# Side-chain swaps in a nanobody against a bacterial TGS domain-containing protein

Target, a bacterial TGS domain-containing protein: MSIRVKWFPTLVKRTHSKQPETTVEWREGLTPLAIFTGEGFSEVDAEAVMVVVNDQQASMATPLTDGDRVEFLVSIQGG

Starting nanobody binder, numbered sequentially along the chain: QVQLQESGGGLVQPGGSLRLSCAASGSTSSINGIGWYRQVPGKERELVATIYSNGVTVFADSARGRFTISRGNAKNTVYLQMNNLKPEDTAVYYCWSTYFHEPDAGTWGQGTQVTVSS

All structures and outcomes here are computed, so every statement about binding reflects a prediction rather than a measurement.

## CDR2 and the target helix

The first mutant carries Y52Q. Binder Tyr52, in CDR2, lies against target His16, Gly38 and Glu39 and hydrogen-bonds to Glu39. The mutant comes out behind the starting design in the prediction. Gln52 retains only the Gly38 contact, while binder Leu47 and Trp96 lose touch with target Gln19 and His16, respectively. A flexible amide probably cannot replace the ring's broad surface.

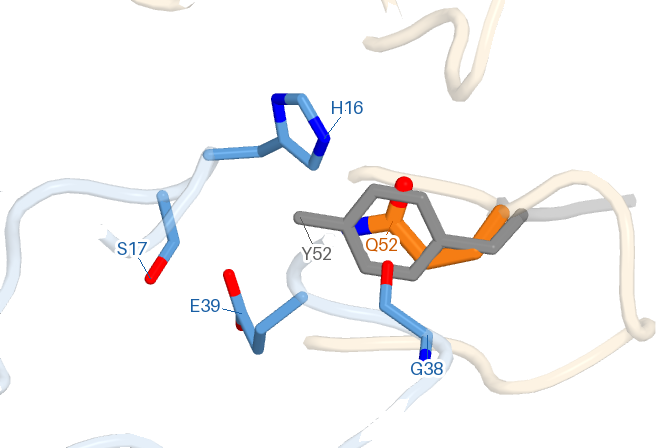
Y52Q beside target His16, Gly38 and Glu39, with the old side chain gray, the new one orange and target residues blue. These views use one predicted model apiece and draw its polar contacts as dashes; the description keeps to bonds found in a majority of the models.

Y52I/G55S/V56F swaps that tyrosine along with Gly55, whose backbone hydrogen-bonds to target Arg27, and Val56, which rests on Ala34 and Ile35 of a target helix. The prediction puts it far behind the running best, still the starting design. The binder cannot be placed reliably, so contacts cannot identify the responsible swap.

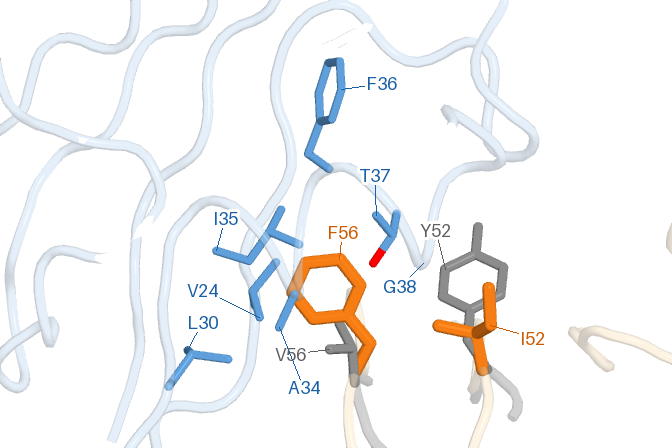
Y52I and V56F, overlaid on the earlier design's pose, near target Ala34, Ile35 and Gly38.

Y52L/V56F changes the same two helix-facing residues but keeps Gly55. It too finishes far behind, with no dependable docking. Losing the ring at 52, crowding at 56 or both may be to blame.

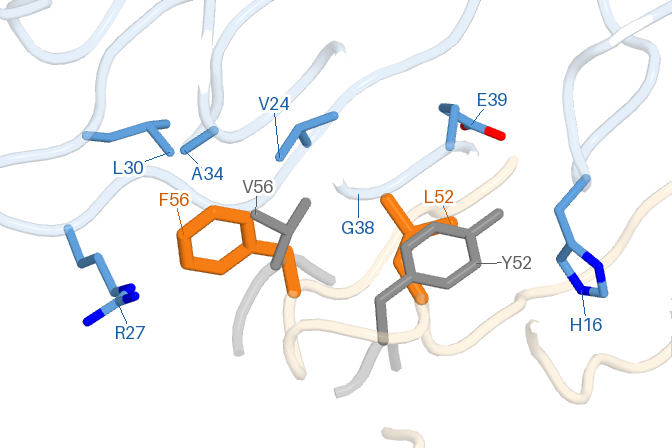
Y52L and V56F with target His16, Ala34, Gly38 and Glu39.

V56D/T98D places aspartates at Val56, on the helix, and at CDR3 Thr98, which touches target His16. This pair trails the running best by a wide margin, and its position on the target is uncertain. Burying a carboxylate against nonpolar side chains is probably costly, although neither swap is tested alone.

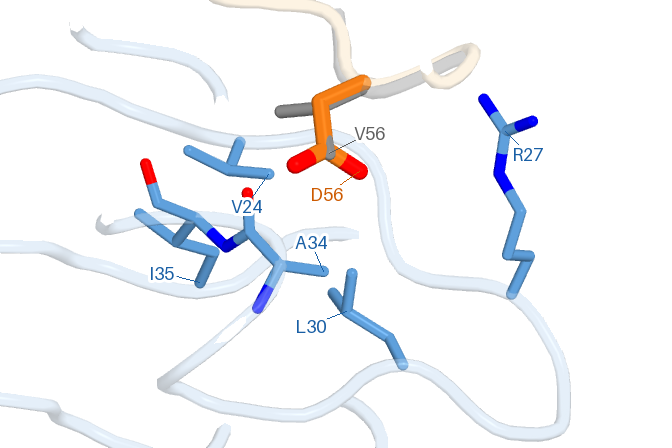
V56D, overlaid on the earlier design's pose, near target Leu30, Ala34 and Ile35.

Y52F removes only the hydroxyl through which Tyr52 can bond to target Glu39. It comes out about level in the prediction, and tyrosine stays. Phe52 loses the hydrogen bond but still covers target His16, Gly38 and Glu39. Set beside Y52Q, this suggests that the ring matters more than its hydroxyl.

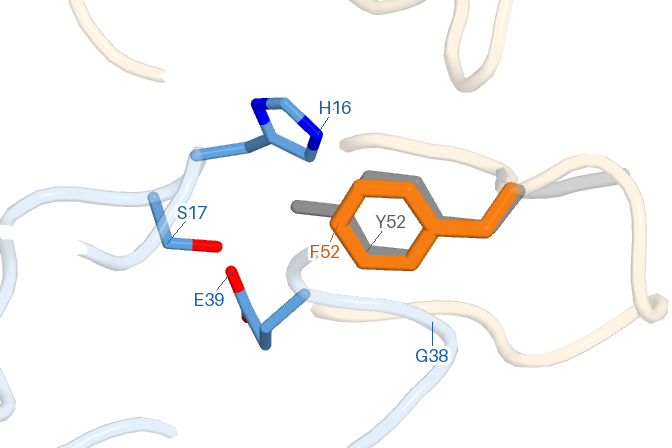
Y52F with target His16, Ser17, Gly38 and Glu39.

## The target strand and its surroundings

F59A/Y99R alters Phe59, whose backbone pairs with that of target Thr23, and Tyr99, which only grazes target His16. The mutant falls behind. Both contacts persist and binder Thr98 gains a hydrogen bond to His16, but binder Gly55 loses its bond to target Arg27. Alanine may support the paired strand less well, though Arg99 could also contribute.

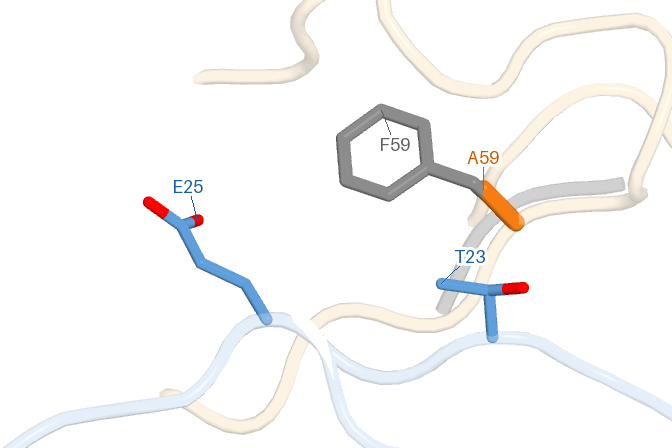
F59A beside target Thr23 and Glu25.

V56Y alone enlarges the side chain that meets target Ala34 and Ile35. It lands far behind in the prediction, and no reliable complex emerges. Since a single swap is enough, the space beside the helix is probably too tight for an aromatic ring.

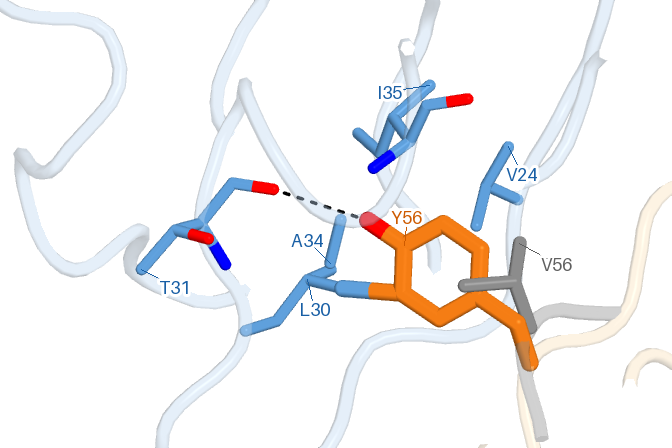
V56Y among target Val24, Leu30, Ala34 and Ile35.

V56F/V58F/F59Y adds bulk at Val56 on the helix, Val58 against target Thr22, and Phe59 opposite target Thr23. Again the mutant comes out far behind, without a trustworthy placement. Crowding at 56 could suffice to explain this, so little can be inferred about the other two swaps.

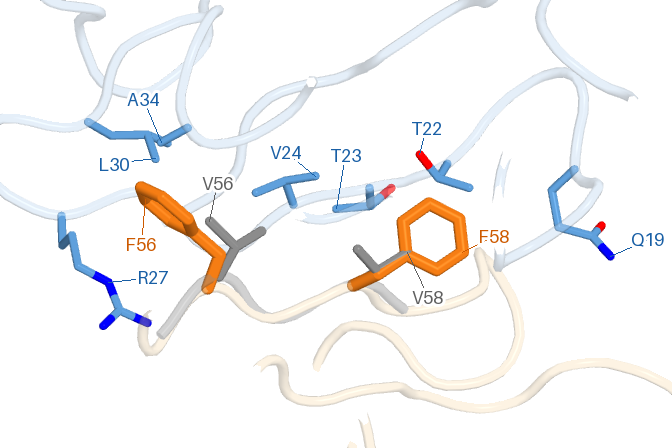
V56F and V58F, overlaid on the earlier design's pose, near target Thr22, Val24 and Ala34.

T57V replaces a threonine that hydrogen-bonds to target Glu25, both backbone to backbone and through a second polar contact. It comes out ahead in the prediction and becomes the running best. Val57 keeps the backbone pairing and now leans against Glu25. Elsewhere, binder Asn54 gains a hydrogen bond to target Thr37 and binder Pro103 a backbone bond to target Lys18, while binder Arg64 leaves target Thr23. Valine is close to threonine in shape and favors extended backbones, so it may steady the pairing.

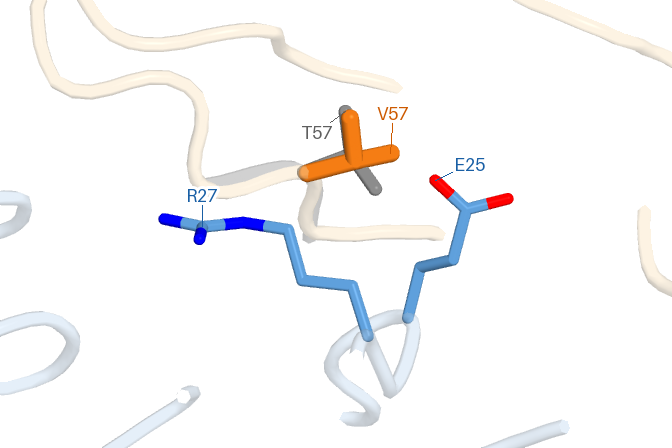
T57V beside target Glu25 and Arg27.

## The loops around target His16

N32Y/P103H changes CDR1 Asn32, which hydrogen-bonds to target His16 and the Gly38 backbone, and Pro103, which touches target Arg14 and bonds to Lys18. The prediction places it behind the running best. Tyr32 lies over His16 and Gly38 and bonds to the target backbone at Thr37 and Gly38, but His103 makes no lasting contact. The lost His16 hydrogen bond or the loosened CDR3 may outweigh the added surface.

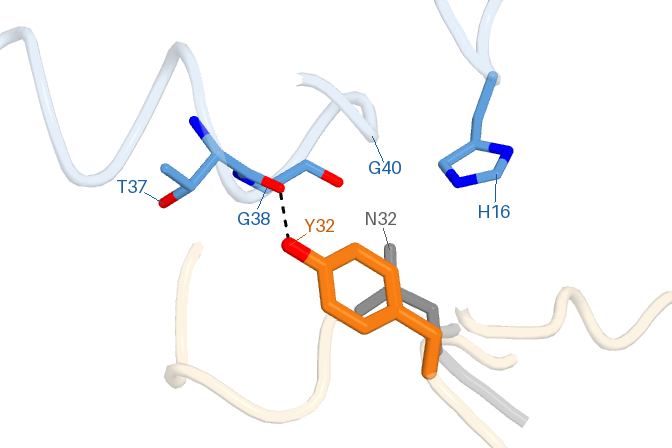
N32Y with target His16, Thr37, Gly38 and Gly40.

N32Y/V57T/T98S repeats the CDR1 swap, restores threonine opposite target Glu25 and trims Thr98 beside target His16. This mutant also comes out behind. Tyr32 spreads across the helix end and Ser98 hydrogen-bonds to His16, yet binder Arg64 and Pro103 lose their bonds to target Ser2 and Lys18, respectively. Undoing T57V probably accounts for part of the setback.

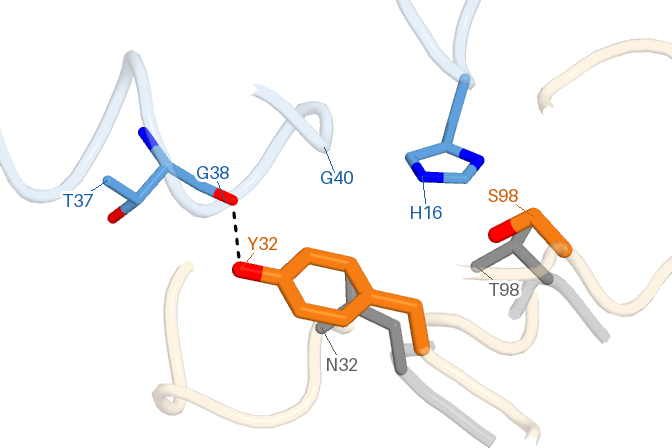
N32Y and T98S around target His16, Thr37 and Gly38.

N32F/P103L puts nonpolar residues in place of the asparagine bonded to target His16 and the proline beside target Arg14 and Lys18. It trails the running best. Phe32 touches target His16, Gly38 and Gly40 without hydrogen bonds, and Leu103 has no consistent partner. As with N32Y/P103H, losses in either loop could be the cause.

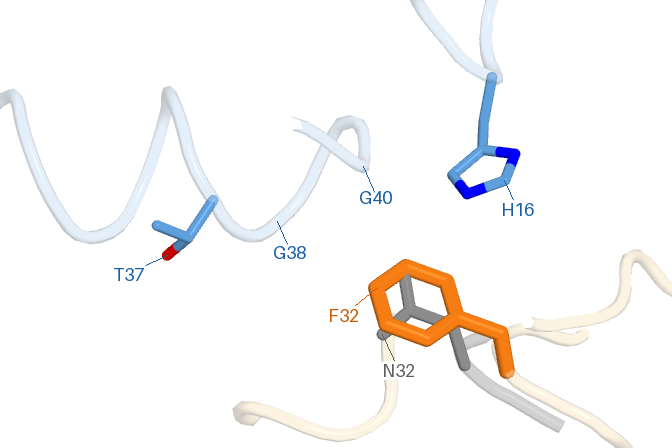
N32F near target His16, Gly38 and Gly40.

Y52I/V56T exchanges the ring covering target His16, Gly38 and Glu39 and the valine that now touches only target Ala34. In the prediction it drops far behind. Ile52 reaches just Gly38, and Thr56 merely skims its surroundings. Threonine is about the size of valine, so lost packing and added polarity are likelier causes than crowding.

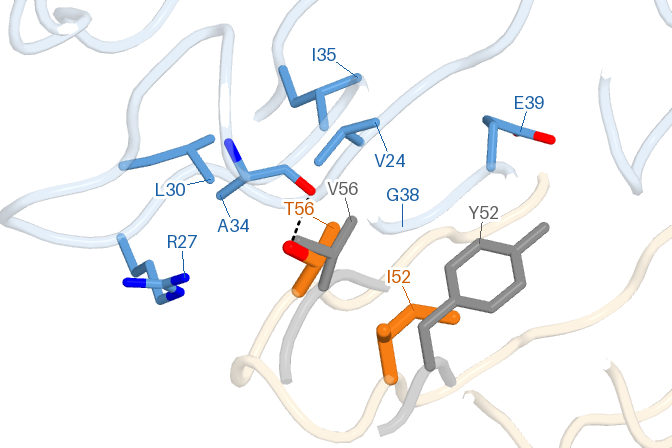
V56T and Y52I with target Ala34, Ile35, Gly38 and Glu39.

Y99F takes the hydroxyl from a tyrosine at the fringe of target His16. The result is roughly a tie, and the swap is not kept. Phe99 stays peripheral, while binder Val56 regains contact with target Ile35. The hydroxyl appears to contribute little.

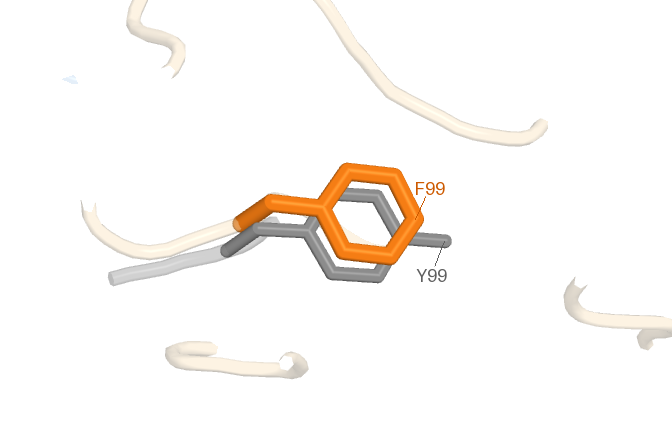
Y99F, with no target residue close enough to be drawn.

N32S/H101G shortens Asn32, the partner of target His16 and Gly38, and strips the side chain from His101, which has no stable target contact. The mutant moves ahead in the prediction, and both swaps join Val57 in the running best. Ser32 keeps only the His16 bond, and Gly101 stays clear of the target. These contacts do not explain the gain, which might reflect an easier fit at 32 or a freer CDR3 backbone.

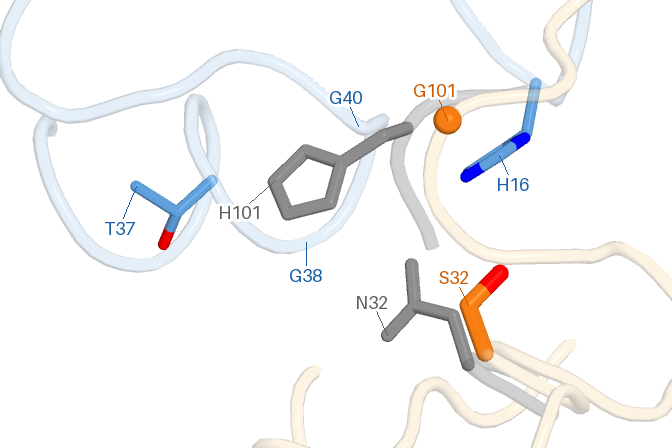
N32S and H101G, shown with target His16, Thr37 and Gly38.

## The rim near target Arg14, Lys18 and Arg27

G55S/P103S/G106N swaps Gly55, backbone-bonded to target Arg27, Pro103, beside target Arg14 and Lys18, and Gly106, which lacks a regular partner. It comes out ahead, and all three swaps are carried forward. Ser55 only brushes Arg27, Ser103 preserves both of proline's contacts, and Asn106 remains unengaged. With no new contact to credit, a change in loop conformation is plausible, but no single swap can be tied to it.

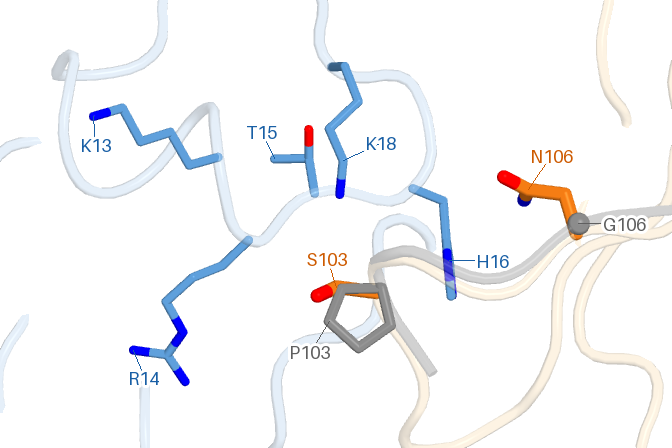
P103S and G106N, shown with target Arg14, His16 and Lys18.

S55V/F59L/Y99G alters two marginal residues, Ser55 near target Arg27 and Tyr99 near target His16, plus Phe59, which now lies along target Thr23, Val24 and Glu25. The prediction leaves it far behind the running best, with no settled arrangement on the target. Lost aromatic packing, a branched residue in the CDR2 turn or a slacker CDR3 could each contribute.

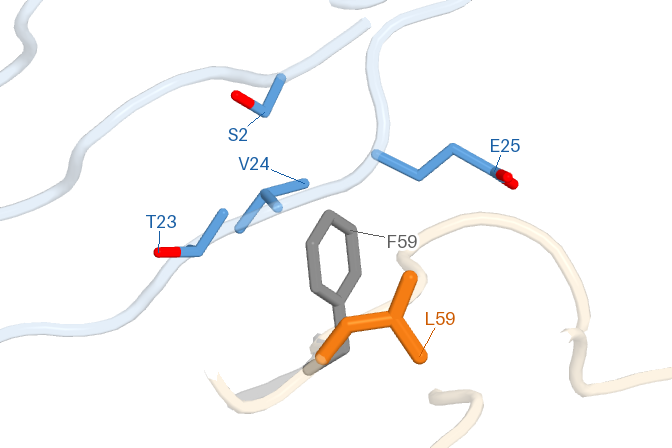
F59L, overlaid on the earlier design's pose, beside target Thr23, Val24 and Glu25.

Y99D/S103T changes the tyrosine bordering target His16 and the serine that meets target Arg14 and Lys18. This mutant comes out behind. Both positions keep their contacts and binder Thr98 gains a hydrogen bond to His16, so the contacts offer no explanation. The ring at 99 may help support the binder's own loop.

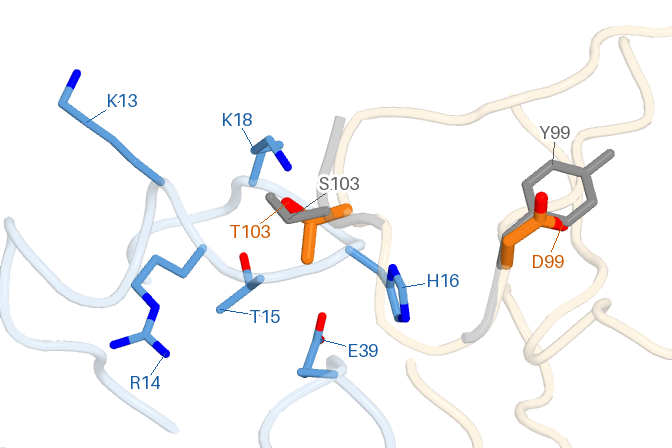
S103T and Y99D with target Arg14, His16, Lys18 and Glu39.

## The interface as a whole

The overall best design carries N32S/G55S/T57V/H101G/P103S/G106N. It comes out far ahead of the starting nanobody in the prediction, with a confidently modelled interface.

Final nanobody: QVQLQESGGGLVQPGGSLRLSCAASGSTSSISGIGWYRQVPGKERELVATIYSNSVVVFADSARGRFTISRGNAKNTVYLQMNNLKPEDTAVYYCWSTYFGESDANTWGQGTQVTVSS

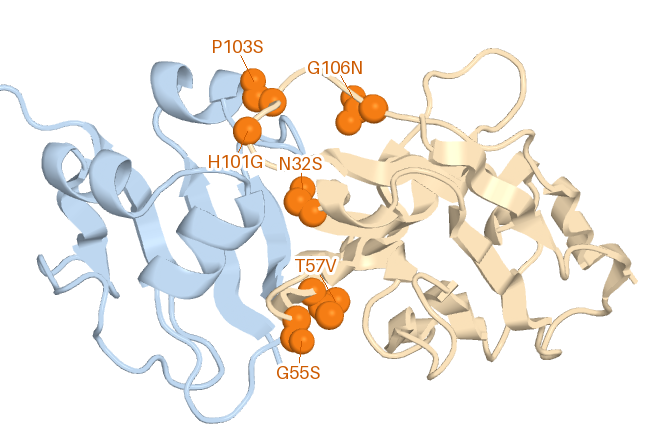
The final complex, with the target pale blue, the binder pale orange and side chains that differ from the start as orange spheres.

The predictions favor a binder whose CDR2 pairs with the target strand at Thr23 and Glu25 while covering the neighboring helix. Binder position 52 appears to need an aromatic ring, with tyrosine and phenylalanine about equal. Position 56 suits compact, nonpolar valine, and valine is preferred to threonine at 57, the only gain traced to one swap. Val58 and Phe59 are worth keeping along the strand, although they are only changed in combinations.

Around this core, the favored design sets Ser32 and Thr98 against target His16, and Ser103 against target Arg14 and Lys18. Binder Asp61 and Asp104 form salt bridges with target Arg4 and Lys18, respectively, though neither is tested.

The predictions argue most clearly against a ring at binder position 56 and against losing the ring at 52. On the weaker evidence of combined swaps, they also discourage polar residues at 56, aromatics at 32, histidine or leucine at 103, and removal of the rings at 59 and 99.